# Reading a nanobody interface on a Lokiarchaeota protein

The target is a T9SS type A sorting domain-containing protein from a Candidatus Lokiarchaeota archaeon, possibly just one domain of it.

Target sequence: MASYNNFIIEAPFAKSTTFRLRQNYPNPFSKSGRQGTAITKIHFDLSRTDDAVLKIYNVLRQEISTLAQGKYQPGRHEIGFEAANLPADVYPYVLRIGDRVLTKKMLVVD

Starting nanobody (VHH) sequence: EVQLVESGGGLVQAGGSLRLSCAASGFTVSDYDMYWYRQAPGKEREWVAAILTDGSAYYADSVKGRFTISRDNSKNTVYLQMNSLKPEDTAVYYCNVDVPIGDDETEDYWGQGTQVTVSS

Backbone model:
Amino acid sequence: MASYNNFIIEAPFAKSTTFRLRQNYPNPFSKSGRQGTAITKIHFDLSRTDDAVLKIYNVLRQEISTLAQGKYQPGRHEIGFEAANLPADVYPYVLRIGDRVLTKKMLVVD
Amino acid sequence: EVQLVESGGGLVQAGGSLRLSCAASGFTVSDYDMYWYRQAPGKEREWVAAILTDGSAYYADSVKGRFTISRDNSKNTVYLQMNSLKPEDTAVYYCNVDVPIGDDETEDYWGQGTQVTVSS
């Protein structure tokens, strides 16, 4: 009879009263998928129900995509993004929750 | 307090080389991804190079093969070695990092920039 071990890691920020935008994973990620997945995951955390807008831009501040927009419940939210047809570059992603703005950068590589 | 101070810019002839330094304080350079950007007159700031926490380095297509990003953890400094310089490399060069500021937020920090001018 097989047994297994699970690791349950409590997220330290889950005990926080603040909002959080997490670094995308994987980062960097390949637009072609040849060196792994062509999809990256972005997580953000809410401590209460609020309106959230998550957008990706290029370095010219042009909007590439809106990944999330609407009212979200408390907890961690996961959004996937595929960078097919984007040049290798740095792409800021910006989470707006009310008047709060949180920014991170993703690195797309060949 | 987080600070980034770039140095090493100057006037150089096309084909020449320069080494830029980004001296950091208020954080350890190996703990965060570090970036170089540049801004030419009349243009938007553009990404040049990145060095990630695991030491891997990445470059914009326009500089690949000519520029090398590195770091020296004992001096808490990131470098950009620029070889085979071209007039289109003329710009103010900035180093950049995102560092936690407490309160579950990060702050985007930039140095003052260092001017690189490449004459034809």

The site spanned target strand residues Asp89, Val90 and much of Arg100 to Leu107, with loops contributing Phe19, Pro28, Val59, Leu60, Arg61 and Asp110, among others. It offered a mixture of hydrophobic and charged side chains.

Every structure and outcome here was predicted by computer, and none was checked by experiment. Numbering runs sequentially along each chain, without an antibody scheme. All mutations were in the binder, and each mutant was compared with its parent, the best design up to that point. The first parent was the starting nanobody, which could not be placed reliably on the target.

## 1. Tyr35→Asp + Asp98→His

Neither Tyr35 in CDR1 nor Asp98 in CDR3 had assignable contacts. Checked in silico, the pair looked like a downgrade and was dropped. The mutant had no dependable pose either, so contacts could not explain the result.

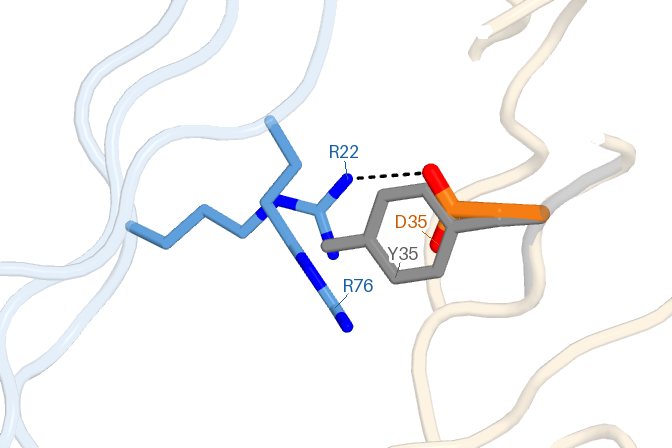
Tyr35→Asp with target Arg22 and Arg76, the parent overlaid on the mutant's pose; in close-ups the old side chain is gray, the new one orange and target residues blue. Only one of the repeated predictions is pictured each time, with dashes for its possible hydrogen bonds; the text counts only contacts that most of the models share.

## 2. Tyr35→Trp + Tyr58→Val

These tyrosines, in CDR1 and CDR2, had no established partners. Carrying both mutations, the nanobody was predicted to bind more weakly than the parent. One ring had grown and the other was gone, but with placement still uncertain, neither change could be blamed.

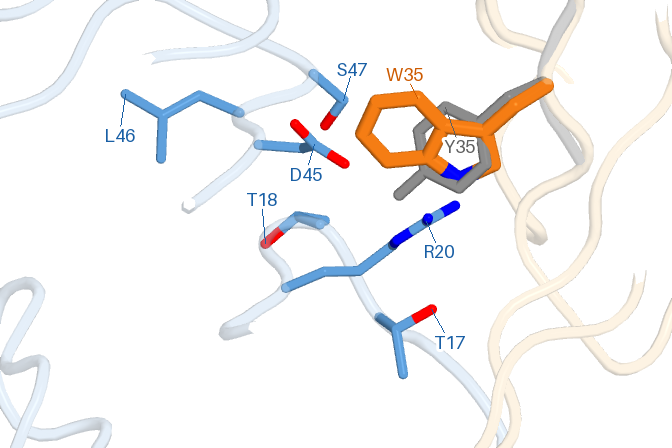
Tyr35→Trp with target Thr17, Thr18, Arg20 and Asp45 to Ser47, the parent overlaid on the mutant's pose.

## 3. Tyr58→Leu + Asp103→Glu

What Tyr58 and CDR3 Asp103 touched was unknown. Modelled engagement of the target waned. Leucine kept a hydrophobic side chain and glutamate kept the charge, yet no trustworthy pose emerged to explain the loss.

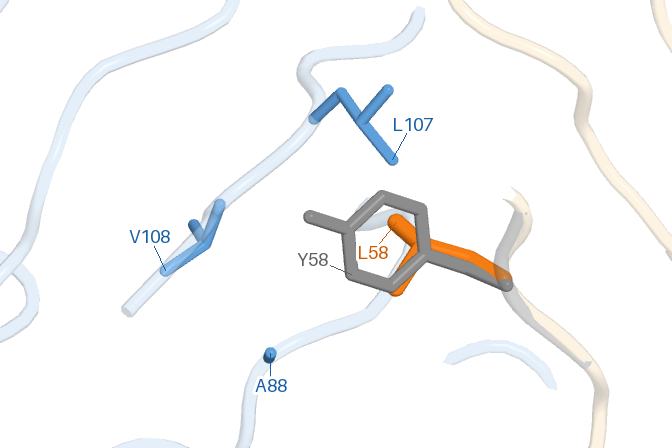
Tyr58→Leu with target Ala88, Leu107 and Val108, the parent overlaid on the mutant's pose.

## 4. Asn96→His

Asn96, at the base of CDR3, had no defined contact. The verdict was about the same predicted binding, so the parent stayed. Swapping an amide for an imidazole left the pose unresolved.

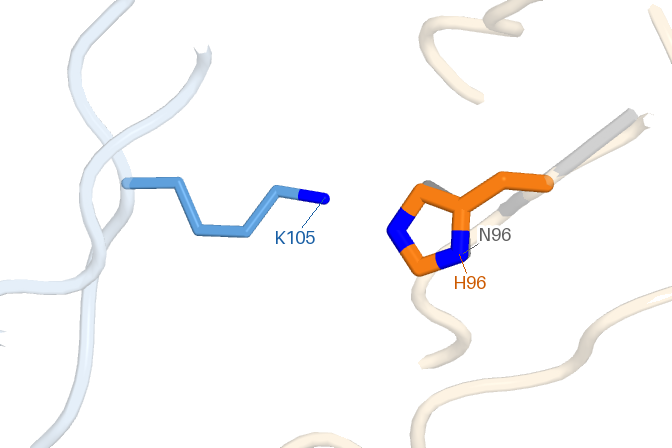
Asn96→His with target Lys105, the parent overlaid on the mutant's pose.

## 5. Tyr58→Arg + Thr106→Ile

Neither Tyr58 nor CDR3 Thr106 had a known partner. In silico, this combination looked like a step down. It added positive charge to CDR2 and removed a hydroxyl from CDR3, but the model was too uncertain to show which mattered.

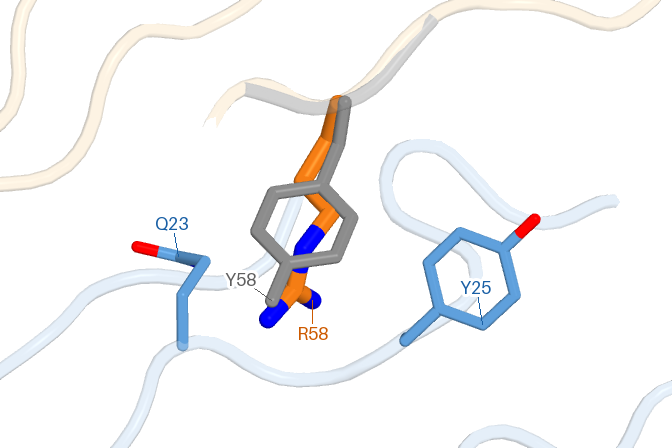
Tyr58→Arg with target Gln23 and Tyr25, the parent overlaid on the mutant's pose.

## 6. Tyr58→Glu + Thr106→Leu

The same positions, still without assigned contacts, received an acid and another hydrophobic residue. With these, the binder was expected to be weaker than the parent, and its pose remained doubtful. Both charges had now fared poorly at 58, though each came with the loss of Thr106.

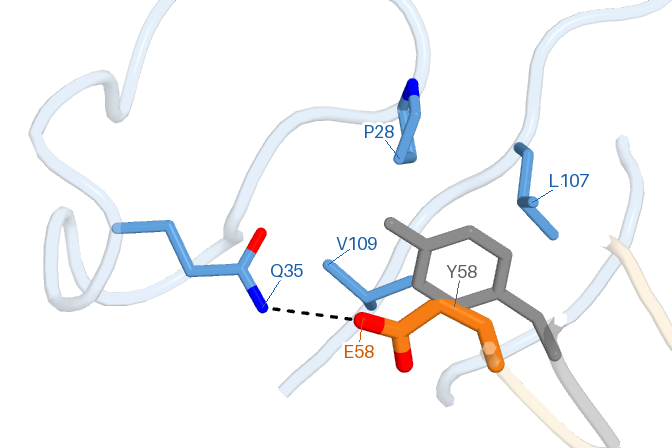
Tyr58→Glu with target Pro28, Gln35, Leu107 and Val109.

## 7. Asp98→Tyr

Asp98, whose partners were undetermined, was now changed alone. Predicted engagement fell, and no reliable pose appeared. Together with mutant 1, this suggested that a small acid suited the position better than a ring.

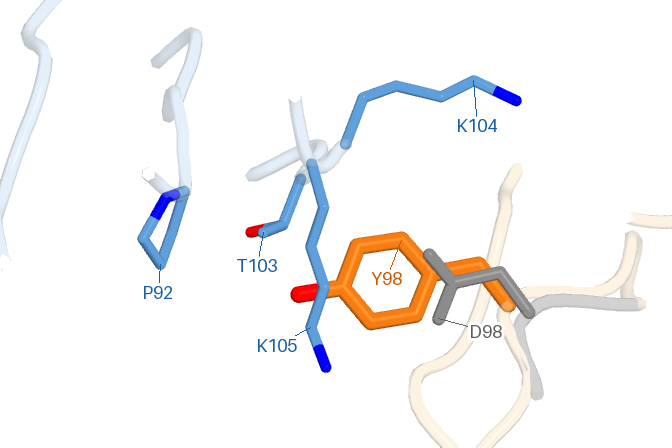
Asp98→Tyr with target Pro92, Thr103, Lys104 and Lys105.

## 8. Asp33→His + Tyr58→Gly

CDR1 Asp33, like Tyr58, had no contacts that could be trusted. This mutant came out worse in predicted binding and also lacked a settled pose. Glycine removes the side chain and loosens the backbone, but its effect could not be separated from the histidine's.

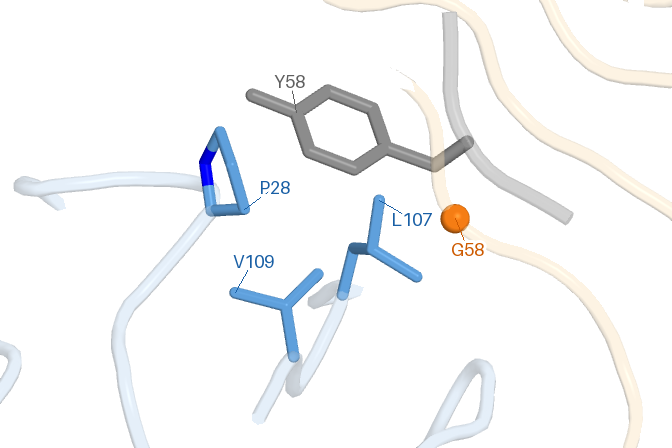
Tyr58→Gly with target Pro28, Leu107 and Val109.

## 9. Tyr35→Ile

Tyr35, still with no identified partner, was replaced on its own. The computational check pointed to a downgrade, again without a dependable pose. Since aspartate and tryptophan had also appeared in poorer mutants, the position seemed to need something more specific than bulk or hydrophobicity.

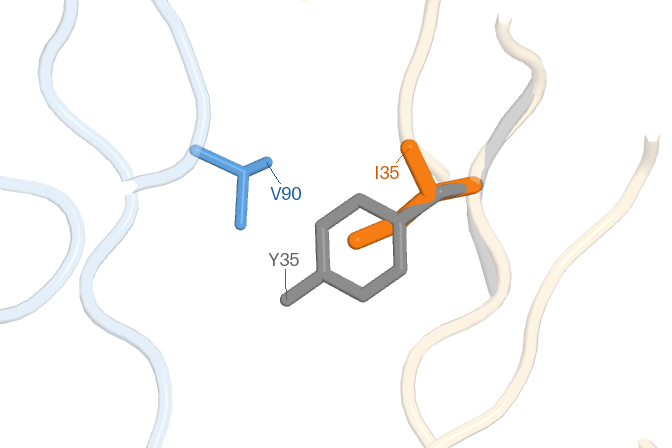
Tyr35→Ile with target Val90.

## 10. Asp104→Gln + Thr106→Gln

Neither CDR3 residue had established contacts. Carrying both glutamines, the nanobody was predicted to bind more strongly, and it became the new parent.

The binder now had a credible pose. Its Gln104 hydrogen-bonded to the backbone of target Phe19 and lay against target Arg20 and Leu102, while its Gln106 only grazed target Thr103 and Lys104. A longer, neutral side chain at 104 may have helped by combining packing with hydrogen bonding, although neither mutation was tested alone.

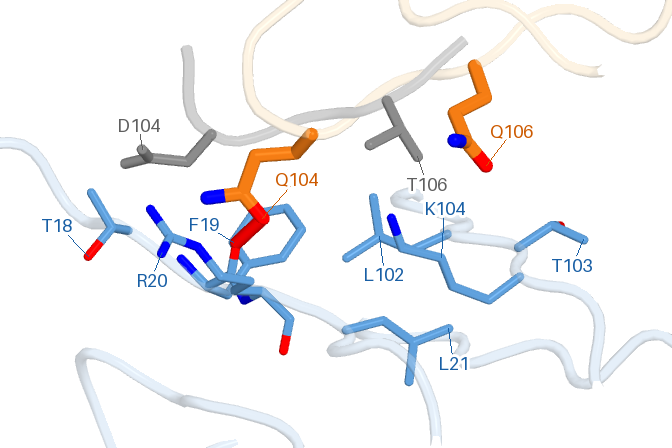
Asp104→Gln + Thr106→Gln with target Thr18 to Leu21 and Leu102 to Lys104.

## 11. Tyr58→Asn

In the new parent, Tyr58 rested on target Pro28, Leu107 and Val109. Computed engagement weakened with this mutation, and the pose became unreliable. A broad aromatic ring probably covered that nonpolar patch better than a small amide could. That reading also fitted the earlier mutants, in which even valine and leucine had been poor substitutes.

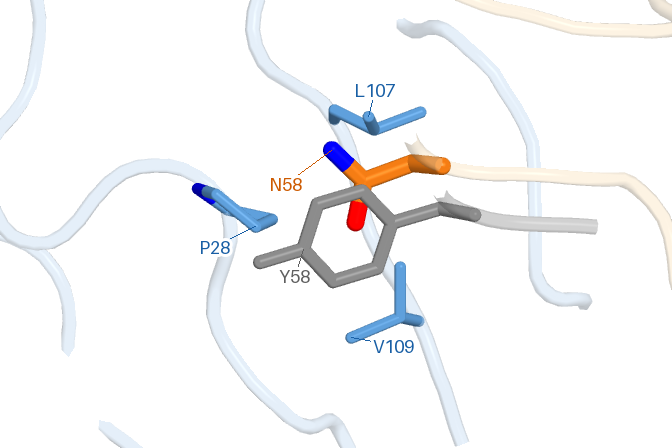
Tyr58→Asn with target Pro28, Leu107 and Val109.

## 12. Tyr35→Phe + Gln104→Trp

Tyr35 lay against target Val90, while Gln104 bonded to the target's Phe19 backbone and packed on its Arg20 and Leu102. The prediction was worse binding, and the mutant lost its defined pose. Phenylalanine lacks tyrosine's hydroxyl, and tryptophan puts a bulky ring in place of a flexible amide. Either could have been responsible.

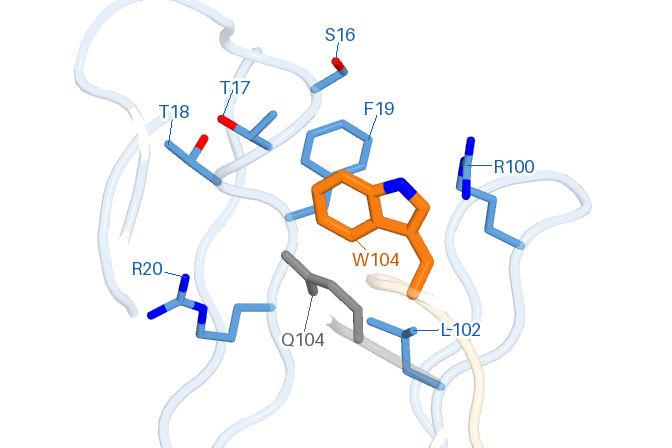
Gln104→Trp with target Ser16 to Arg20, Arg100 and Leu102.

## 13. Asn96→Glu

Asn96 hydrogen-bonded to target Lys105. Checked in silico, the glutamate looked like an upgrade and was carried forward.

Glu96 formed a salt bridge with the same lysine. Its charge and extra reach probably explained the gain, as histidine had offered no acid and no benefit in the earlier background. The improvement came even though binder Asp108 lost its own bridge to target Lys105 and binder Gln104 lost its bond to the target's Phe19 backbone.

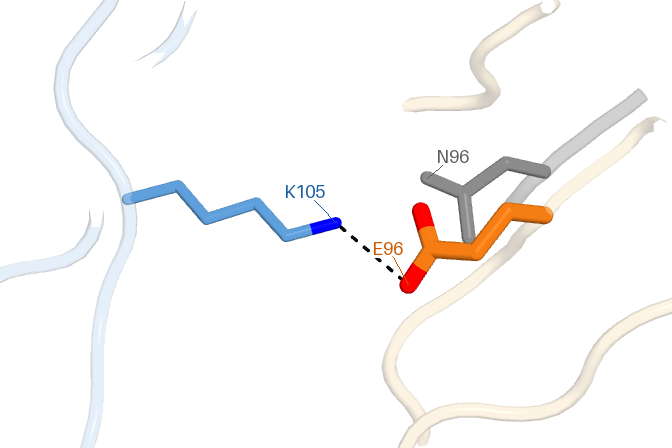
Asn96→Glu with target Lys105.

## 14. Glu105→Arg + Gln106→Thr

In CDR3, Glu105 brushed target Val101 and Leu102, and Gln106 hydrogen-bonded to target Lys104 and the backbone of target Thr103. With arginine at 105 and the original threonine restored at 106, the binder was predicted to be far stronger. It became the parent.

Arg105 still made only glancing contact. Thr106 formed a main-chain hydrogen bond with target Val101, packed on target Leu102 and Thr103, and bonded to the latter's backbone. Threonine favors extended conformations, so it may have helped CDR3 pair with this strand, but the charge reversal at 105 could also have contributed.

Elsewhere, binder Asp103 gained a backbone hydrogen bond to target Arg100, and binder Ala50 and Leu52 settled on target Leu107. The binder gave up packing by its Leu52 on target Pro28 and its Tyr58 on target Val109, as well as the salt bridge from its Lys64 to target Asp110.

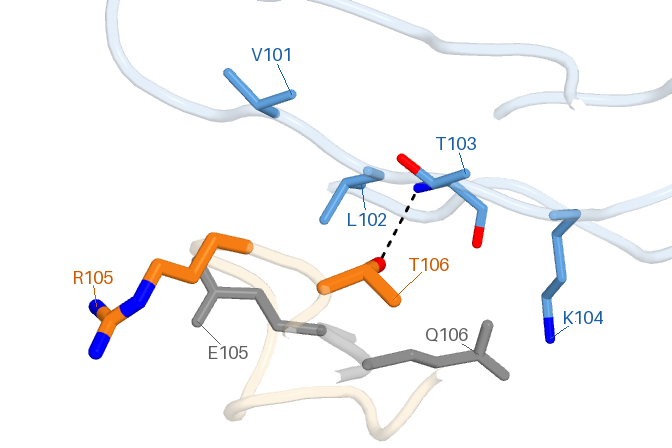
Glu105→Arg + Gln106→Thr with target Val101 to Lys104.

## 15. Asp33→Asn + Pro100→Asp

Asp33 just reached target Gln23, and CDR3 Pro100 had no persistent contact. Modelled engagement was essentially unchanged, so the parent was kept. Asn33 hydrogen-bonded to target Gln23, and Asp100 made a salt bridge with target Lys104. Such polar contacts may do little more than repay the cost of displacing water.

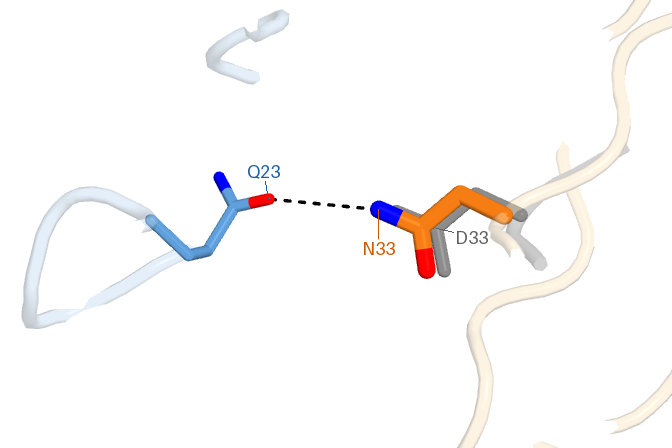
Asp33→Asn with target Gln23.

## 16. Arg105→Lys + Asp108→Gln

Arg105 skimmed target Val101 and Leu102, while CDR3 Asp108 lightly touched target Arg61. The result was weaker predicted binding. Lys105 made the same faint contacts and Gln108 gained a hydrogen bond to target Arg61, so the contacts did not explain the decline. Removing an acid near that arginine was one possible cause, and losing the binder's own guanidinium group was another.

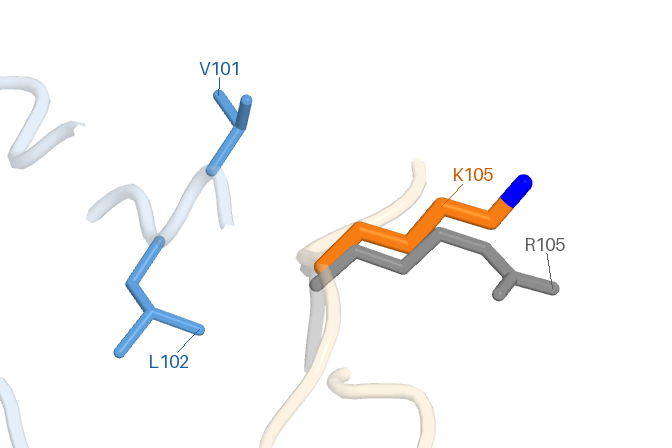
Arg105→Lys with target Val101 and Leu102.

## 17. Tyr58→Glu + Asp103→Asn

Tyr58 covered target Pro28 and Leu107. Asp103 had a salt bridge and a backbone hydrogen bond with target Arg100, and also bonded to the backbone of target Phe19. In silico, the pair looked like a severe downgrade, with no reliable pose remaining. Putting a charge on the nonpolar patch while neutralizing a salt bridge probably disturbed separate anchors at once, though their shares were unknown.

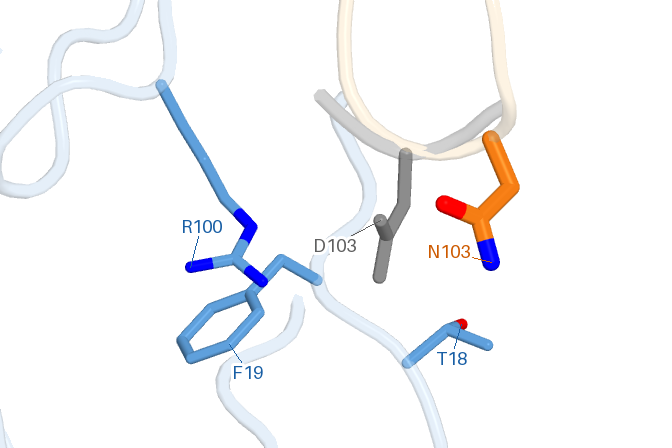
Asp103→Asn with target Thr18, Phe19 and Arg100, the mutant overlaid on the parent's pose.

## 18. Pro100→Asp

Pro100, which had no lasting hold on the target, was now mutated alone. The binder was predicted to be no different in strength from the parent, which was retained. Asp100 again bridged to target Lys104, but binder Ala50 and Leu52 no longer packed on target Leu107. The lost packing may have offset the new ion pair.

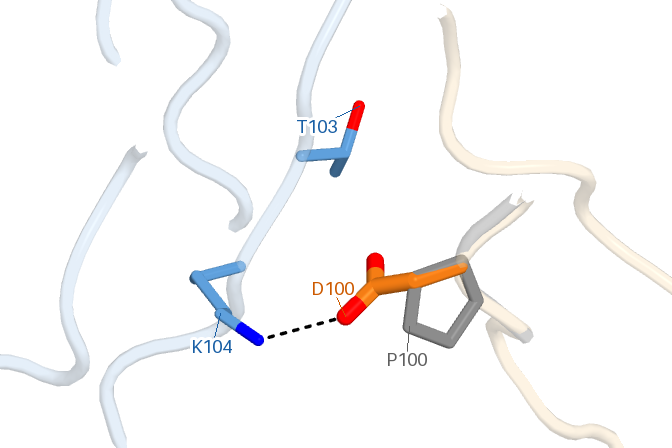
Pro100→Asp with target Thr103 and Lys104.

## 19. Gln104→Glu + Arg105→Phe

Gln104 shared a main-chain hydrogen bond with target Val101, and Arg105 lay at the edge of target Val101 and Leu102. Predicted engagement declined, and the mutant was dropped.

Glu104 kept the main-chain bond and packed on target Arg100, while Phe105 only brushed target Asp99, Val101 and Leu102. These contacts gave no clear cause. The mutant did restore an acid at 104 and remove Arg105, partly undoing changes from mutants 10 and 14.

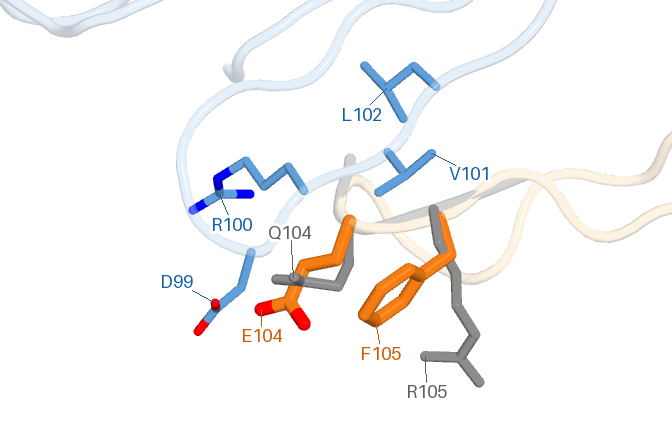
Gln104→Glu + Arg105→Phe with target Asp99 to Leu102.

## The best design and what the target wants

Mutant 14 was the best overall, with a confidently modelled interface and far better predicted binding than the start. Its net changes were Asn96→Glu + Asp104→Gln + Glu105→Arg.

Final sequence: EVQLVESGGGLVQAGGSLRLSCAASGFTVSDYDMYWYRQAPGKEREWVAAILTDGSAYYADSVKGRFTISRDNSKNTVYLQMNSLKPEDTAVYYCEVDVPIGDQRTEDYWGQGTQVTVSS

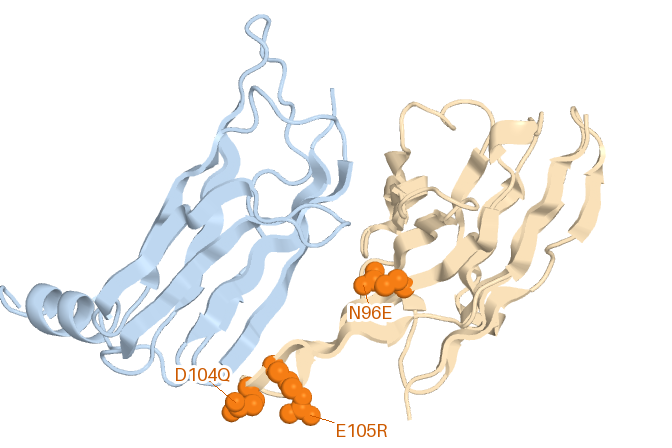
The final complex, with the target pale blue, the binder pale orange and side chains that differ from the start shown as orange spheres.

The predictions favored a CDR3 lying along the target strand from Arg100 to Thr103, with binder Gln104 and Thr106 pairing main chain to main chain with target Val101. Neutral glutamine at 104, arginine at 105 and threonine at 106 made the best combination, although these positions were always mutated in pairs and Arg105 had little direct contact.

They also favored acids facing the target's basic residues. Binder Glu96 and Asp98 formed salt bridges with target Lys105, and binder Asp103 with target Arg100. Glu96 was the one gain isolated by a single mutation. An extra bridge to target Lys104 brought no predicted benefit.

The nonpolar surface was best matched by aromatic and aliphatic side chains. Binder Tyr58 covered target Pro28 and Leu107, helped at Leu107 by binder Ala50 and Leu52, while binder Tyr35 packed on target Val90 and Lys105. From the framework, Trp47 lay on target Asp89, Val90 and Leu107, Tyr37 on target Val59, and Glu44 on target Leu60, though none of these was varied.

The predictions argued against replacing Tyr35 or Tyr58, putting a ring at 98, or counting on a new hydrogen bond to improve binding by itself. Like charges also remained close together, with binder Arg45 near target Arg61 and binder Asp61 near target Asp110. Such pairings are generally worth avoiding, but relieving them here was untested.